Target, a histidine-containing phosphotransfer protein from Cucurbitaceae: MDNNFGLHQEIAEMRQSLFSDGILSDQFVQVEQLGFDDPHFLQRLLTVYFRESTQSIASLENALERPSCNLRTLERPLHKFKGASASIGAIRVTREVDLALQACREDDVPGAKAAVERINNEYIRLRRRLQDYFQLMRQAGPLERAVRPR

Starting minibinder: DDDDDLFDDYDFDDEEEFEALEDYFDRYFKHTKKVMKELKKLSKKKRKKRIKRVRNTIANFSNLLDGLDEDDEDYKELYKEIEEQAEKLEKQ

This is the structural model for those sequences.
């Protein structure tokens, strides 16, 4: 079996698994299409998203460790993080951010801590899955057809 | 191994980060204006569904920009333009 045929099939299967496993929504397809004329657009955007997300999660964790944490101060950064995550179609992360927002509105400190931990777990899963997908596409190189939605 | 992380931010500074987000928003706005022009061709049911998706995306951008930059007032005006067009199309 030649490696070009196997790589294309592997890329397509990995991409499909991102959707069938609920890691990404159809919003991600729209984002891919916005950058069809620039092969670096999507990777740059995701790099920004992951940079901001790592900082946001660390900040939320640090705030929740303080004895005097006011959960209302977390709502604005959680809404920002929700907007960023939803914009790339990260539906599992978005769902956990909604649960964190609910815990904050209910003044439920243990619930907020648990929700932020789940946000981090889903974020790590998302980042790993997308890194594997982009690494596989990089192995295929620019000479082969892209197996993205087009 | 972090050496293989394709999303490492070692090479990004704050200017490059802002440019990437600005590029994304500009592309989305341009695409959305094009889509809004084509919505008249869809059935009423499909048009309402597409408009709902546009509104959800705008809400997500609004949340994102609210946390990023005070200069987002230009983007707020663009949101307003898109929402006004969506309201017109729903009334048809």
């Amino acid at each position: 079996m030649d490696n070009n045929f196997g790589l294309h099939q592997e890329i397509a299967e990995m991409r499909q698994s991102l959707f069938s496993d609920g890691i990404l929504s159809d919003q991600f397809v729209q984002v891919e299409q916005l950058g069809f004329d620039d092969p670096h657009f999507l990777q740059r955007l995701l790099t920004v998203y992951f940079r901001e997300s790592t900082q946001s999660i660390a900040s939320l964790e640090n705030a929740l460790e303080r004895p005097s944490c006011n959960l209302r101060t977390l709502e604005r950064p959680l809404h920002k993080f929700k907007g960023a995550s939803a914009s790339i179609g990260a539906i599992r992360v978005t769902r956990e951010v909604d649960l964190a927002l609910q815990a904050c509105r209910e003044d439920d400190v243990p619930g907020a801590k648990a929700a932020v931990e789940r946000i981090n777990n889903e974020y790590i899963r998302l980042r790993r899955r997308l890194q594997d997908y982009f690494q596989l596409m990089r192995q295929a190189g620019p000479l082969e057809r892209a197996v993205r939605p087009r | 191994d972090d050496d293989d992380d394709l999303f490492d931010d070692y090479d990004f500074d704050d200017e490059e980060e802002f440019e990437a987000l600005e590029d994304y928003f500009d592309r989305y706005f341009k695409h959305t204006k094009k889509v809004m022009k084509e919505l008249k061709k869809l059935s009423k049911k499909k048009r309402k569904k597409r408009i709902k998706r546009v509104r959800n995306t705008i809400a997500n951008f609004s949340n994102l920009l609210d946390g990023l930059d005070e200069d987002d007032e230009d983007y707020k005006e663009l949101y307003k333009e898109i929402e006004e067009q969506a309201e017109k199309l729903e009334k048809q």

All structures and binding effects described here are computed predictions, not measurements.

D5->N/D23->A ranks far lower than the starting design, our first reference. Binder D5, in the N-terminal loop, only grazes target Q131, while D23, on helix 1, lies against target F41 and forms a salt bridge with R44. Both replacements remove a negative charge, but the model cannot place the variant reliably, so the cause remains open.

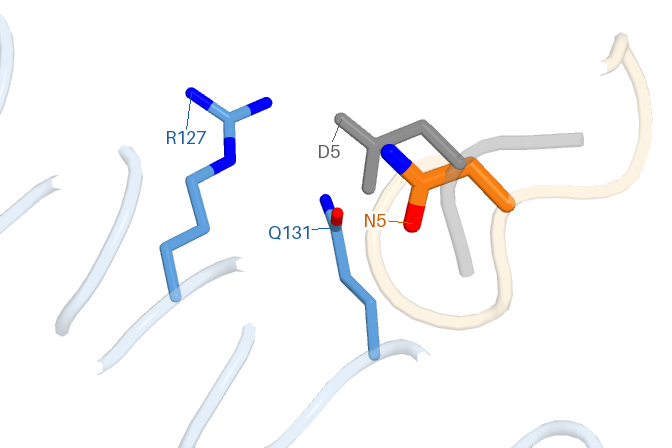
D5->N near target R127 and Q131, with the old side chain gray, the new one orange and target residues blue. Dashes in these pictures mark polar contacts in a single prediction; a bond that most other predictions lack is treated as absent in the text.

R27->V/Y28->W leaves predicted affinity about the same, and the reference stays. On helix 1, R27 pairs with target D37 and hydrogen-bonds to the backbone of L34, while Y28 rests on target Q30 and L34. The variant docks differently, with V27 against target F41, L45 and V48, and W28 against V31, L34 and L45. Hydrophobic contact may compensate for the lost polar bonds.

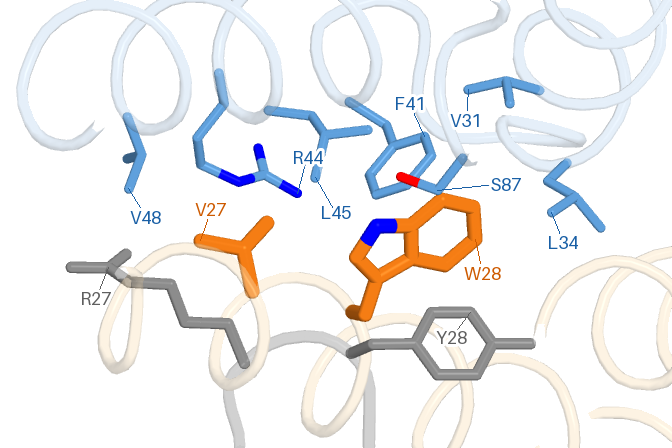
R27->V/Y28->W near target L34, F41 and L45, with the old binder laid onto the new pose.

For N60->K/G67->Q, the predicted effect is strongly negative. N60, on helix 2, sits against target G83 and A86, but the longer lysine meets Q30 instead as the binder shifts. G67 only brushes target K80, and glutamine finds no lasting partner. Larger side chains may fit this face of the helix poorly.

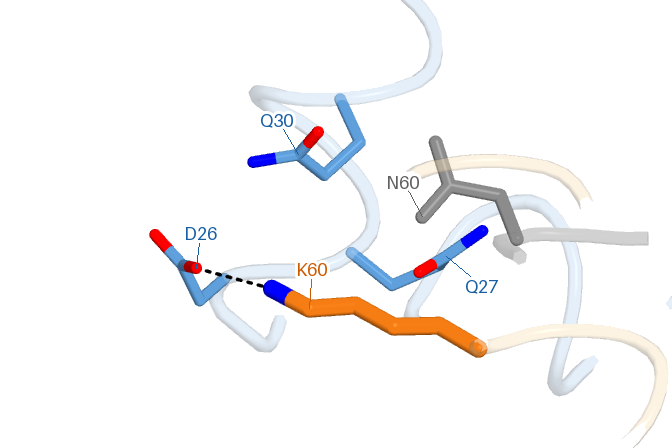
N60->K near target D26, Q27 and Q30, with the old binder laid onto the new pose.

Y24->R/N60->R is expected to reduce affinity sharply. Binder Y24 lies among target V31, L34, F41 and L45 and hydrogen-bonds to the backbone of S87. No dependable complex emerges for the variant. A charge in that hydrophobic patch is a plausible cause, as is another long side chain at position 60.

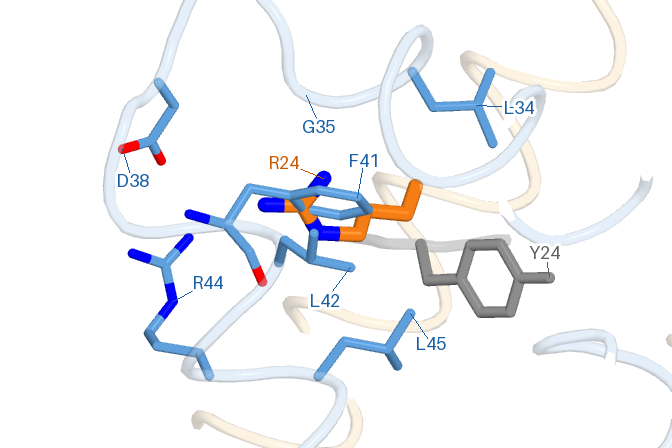
Y24->R near target L34, F41 and L45, with the variant laid onto the earlier pose.

D14->I/F61->K ranks much lower. Isoleucine cannot keep the salt bridge from D14, on helix 1, to target R51, and lysine puts a charge where F61, on helix 2, leans on target S87. The variant's placement is too uncertain to say which matters more.

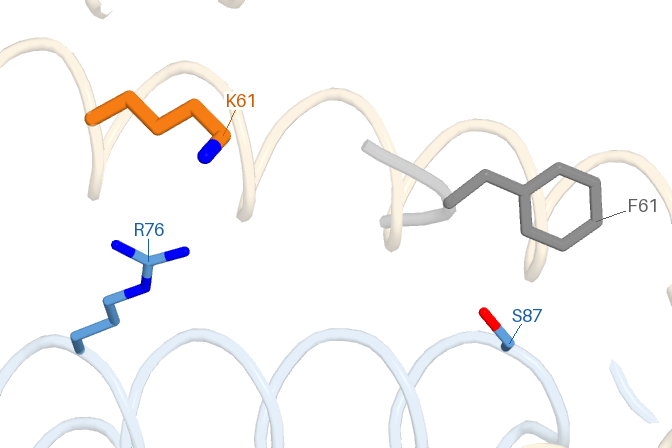
F61->K with target R76 and S87, the variant laid onto the earlier pose.

F7->Y/D13->A has a large negative predicted effect. Binder loop residue F7 nestles among target residues including L46, F50, L130 and F134, whereas D13 hardly reaches target R51. This mostly nonpolar pocket may not accommodate a hydroxyl, though the variant yields no trustworthy pose to test that idea.

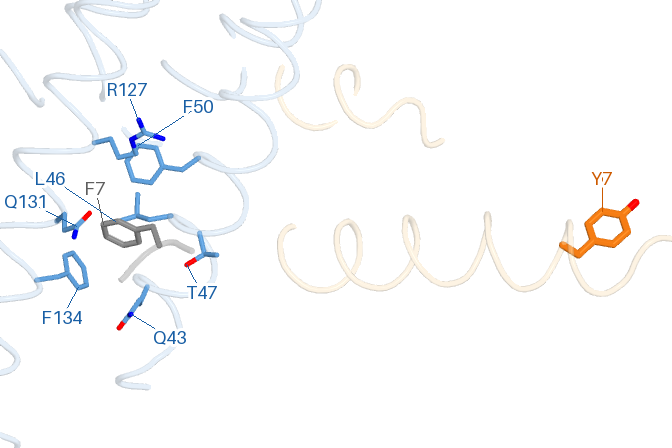
F7->Y near target L46, F50 and F134, with the variant laid onto the earlier pose.

L6->V/A20->V is expected to enhance affinity and becomes the reference. In the loop, V6 keeps leucine's backbone hydrogen bond to target Q43 and its contact with F134 and Q135. It leaves target R138, which now pairs with binder D9. On helix 1, A20 scarcely reaches the target, but valine meets R44, L45 and V48, plausibly filling a gap. The gain, which could come from either replacement, occurs even though binder D23 loses its salt bridge.

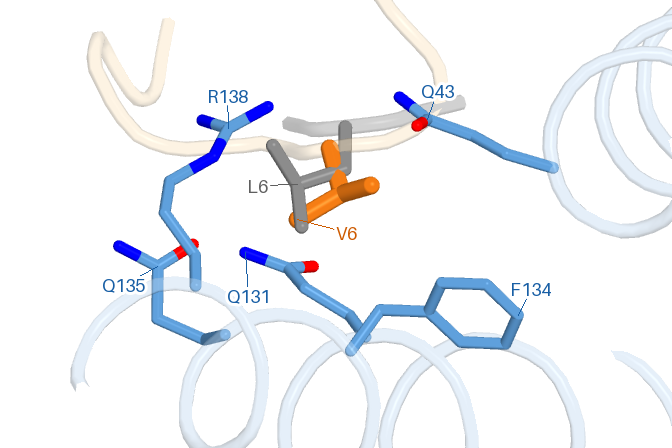
L6->V near target Q43, F134, Q135 and R138.

With F7->M/E17->K, the design ranks lower. Methionine stays in the pocket but loses target L130, perhaps filling the space less well than a ring. On helix 1, K17 turns a likely repulsion from target E52 into a salt bridge, but gives up glutamate's bridge to R51. Binder D14 loses its bridge to R51 too.

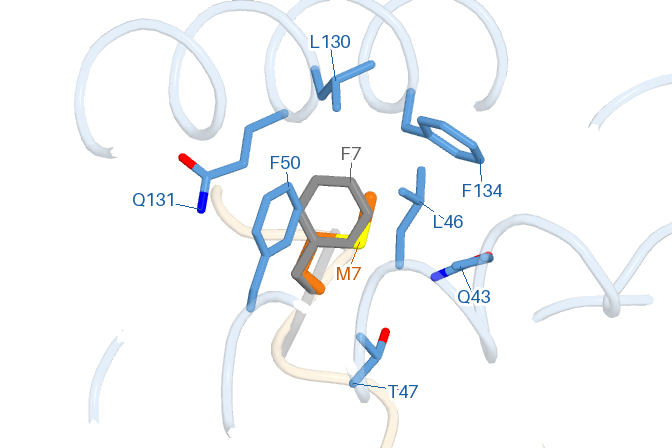
F7->M near target L46, F50, L130 and F134.

The predicted effect of R27->M/F61->E is negative. M27 still lies against target L34 and F41, but cannot reproduce arginine's salt bridge to D37 or its hydrogen bond to the L34 backbone. E61 gains a hydrogen bond to target S87 while binder Y24 loses its own, and the exchange appears unfavorable overall.

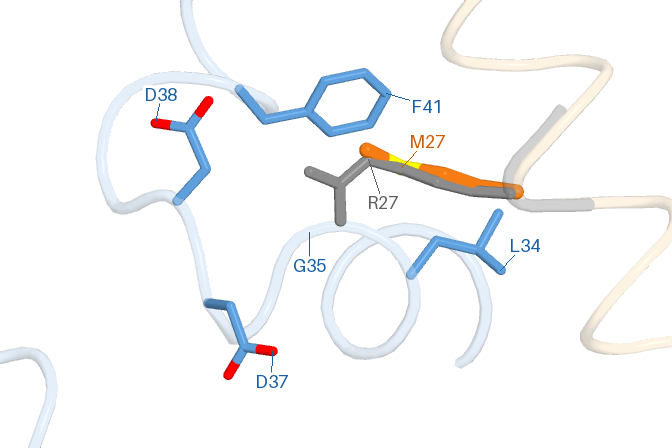
R27->M near target L34, D37 and F41.

D23->Y/Y24->F is expected to reduce affinity. Y23 adds a hydrogen bond to target D38 and firmer contact with F41. F24 preserves the hydrophobic contacts but lacks the hydroxyl that bonds to the backbone of target S87, a loss that may outweigh those gains.

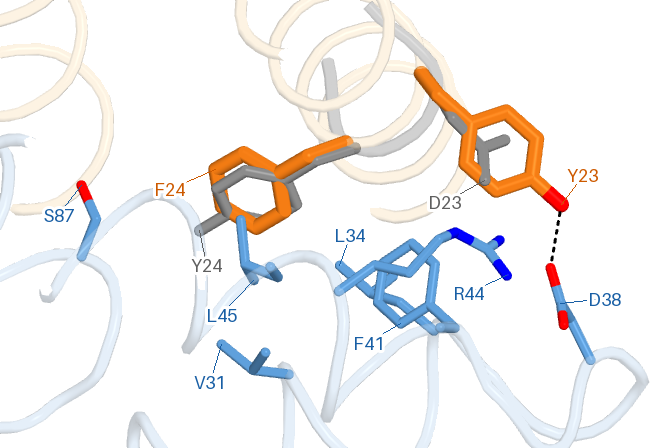
Y24->F/D23->Y near target L34, D38, F41 and S87.

D9->Y/Y24->E ranks far below the reference, and the model finds no reliable docking. Binder loop residue D9 had a hydrogen bond to target Q43 and a salt bridge to R138. Tyrosine removes that charge, while glutamate introduces one into the hydrophobic patch around position 24. Either could be costly.

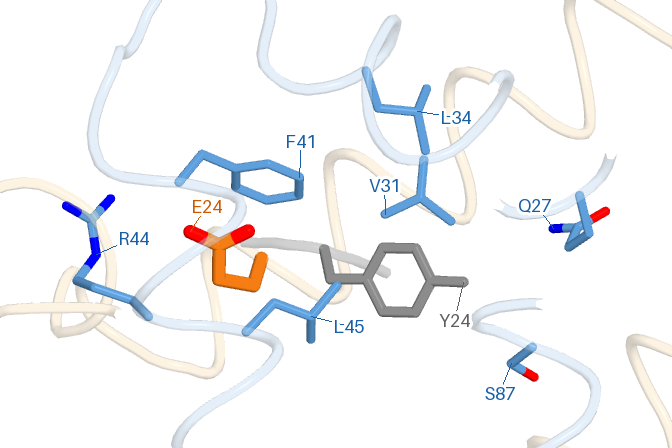
Y24->E near target V31, L34, F41 and L45, with the variant laid onto the earlier pose.

N60->S/N63->E ranks higher and is carried forward as the reference. On helix 2, the small S60 settles against target A86 and S87. Where N63 only skimmed target H79 and K80, glutamate hydrogen-bonds to H79, contacts G83 and forms a salt bridge with K82. A close fit and complementary charge probably help, though their shares cannot be separated.

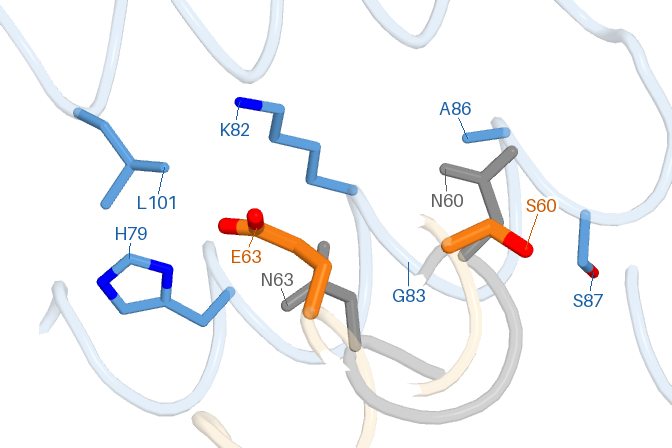
N63->E/N60->S near target H79, K82, A86 and S87, with the old binder laid onto the new pose.

For D3->Y/Y24->F, the predicted effect is strongly negative. Binder loop position 3 has no persistent target contact before or after. F24 actually adds contact with target V31 and S87, and Y24 shows no hydrogen bond in this reference. A few contacts vanish along helix 2, including the salt bridge from binder R53 to target D26, but they do not readily explain so large a drop.

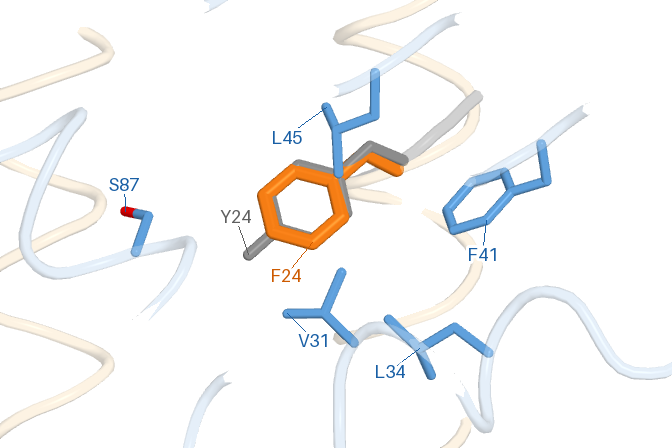
Y24->F near target V31, L34, F41, L45 and S87.

L64->M/Q85->V is expected to enhance affinity, making it the new reference. On helix 2, methionine retains leucine's contacts with target G83 and A84 and also reaches K80, perhaps because its flexible chain follows the surface better. Binder position 85, on helix 3, stays away from the target, though an indirect contribution is possible.

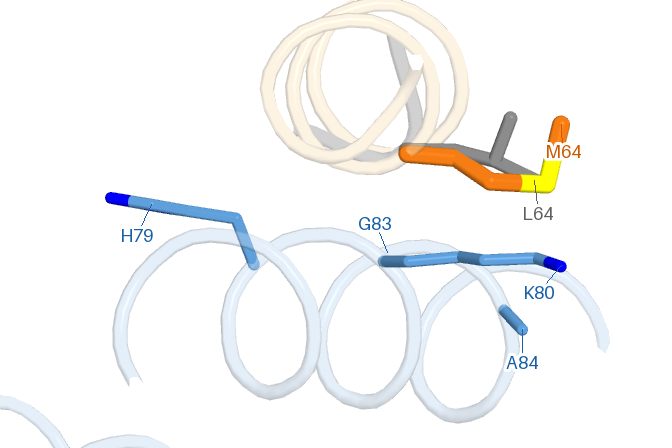
L64->M near target H79, K80, G83 and A84.

F12->H/E63->K ranks lower. Binder loop residue F12 covers target R44, T47 and V48, whereas histidine makes only a backbone hydrogen bond to R51. K63 loses the hydrogen bond to target H79 and places a positive charge beside K82, where a salt bridge had been. Both changes look unfavorable, and binder D9 also loses its partners.

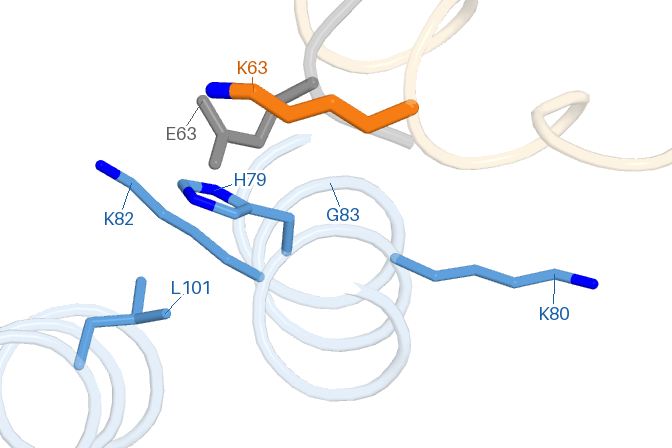
E63->K near target H79, K82 and G83.

Y24->R/D69->T is expected to reduce affinity greatly, and its docking is unresolved. In this reference, Y24 hydrogen-bonds to target Q27 and the S87 backbone, besides covering the hydrophobic patch, which again seems a poor place for a charge. Threonine also removes the salt bridge from binder loop residue D69 to target R76.

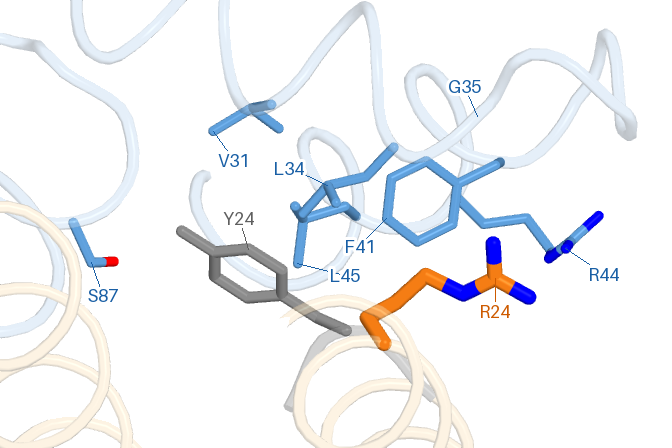
Y24->R near target V31, L34, F41 and L45, with the variant laid onto the earlier pose.

The predicted effect of D8->Q/R53->Y is roughly neutral, so the reference stands. In the binder's loop, glutamine gives up the salt bridge to target R127. On helix 2, Y53 keeps arginine's contact with target Q30 and adds a hydrogen bond to D26. The loss and gain may cancel.

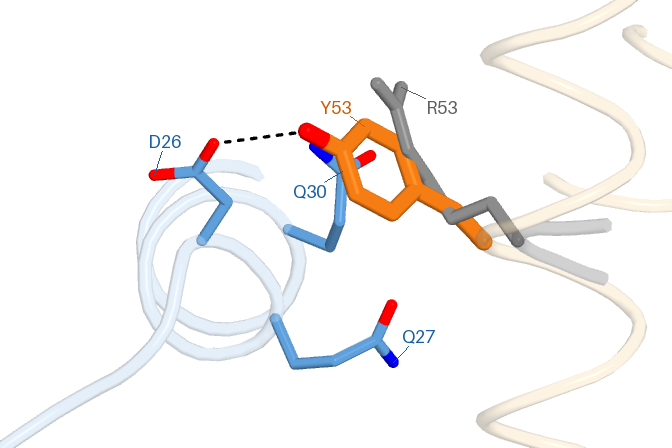
R53->Y near target D26, Q27 and Q30.

The best design carries L6->V/A20->V/N60->S/N63->E/L64->M/Q85->V. It ranks far higher than the start, and its interface is predicted with confidence.

Final sequence: DDDDDVFDDYDFDDEEEFEVLEDYFDRYFKHTKKVMKELKKLSKKKRKKRIKRVRNTIASFSEMLDGLDEDDEDYKELYKEIEEVAEKLEKQ

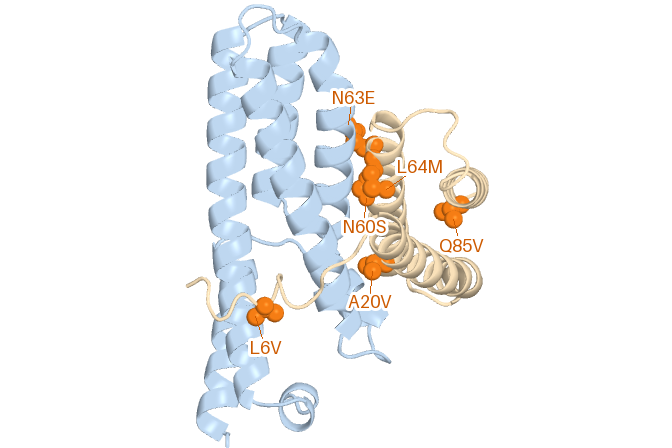
The final complex, with the target pale blue, the binder pale orange and side chains that differ from the start as orange spheres.

The predictions favor hydrophobic anchors surrounded by matching charges, although every replacement was tested in a pair, so individual preferences are inferred. In the N-terminal loop, they favor F7 in the target pocket formed by L46, F50, L130 and F134, with V6 beside it and F12 over target T47 and V48. On helix 1, they favor V20 against target L45 and V48, and Y24 against V31, L34, F41 and L45. Binder R27 suits target D37, though V27 with W28 does about as well in another pose. On helix 2, the preference is for a small S60 by target A86 and S87, an acidic E63 by H79 and K82, and a flexible, nonpolar M64 over K80, G83 and A84. Binder acids such as D9 and D69 complement target R138 and R76.

The predictions argue against replacing binder F7, F12 or Y24, even with a similar ring, and especially against a charge at position 24. They also disfavor long basic side chains at position 60, charged ones at 61, and a positive charge facing target K82.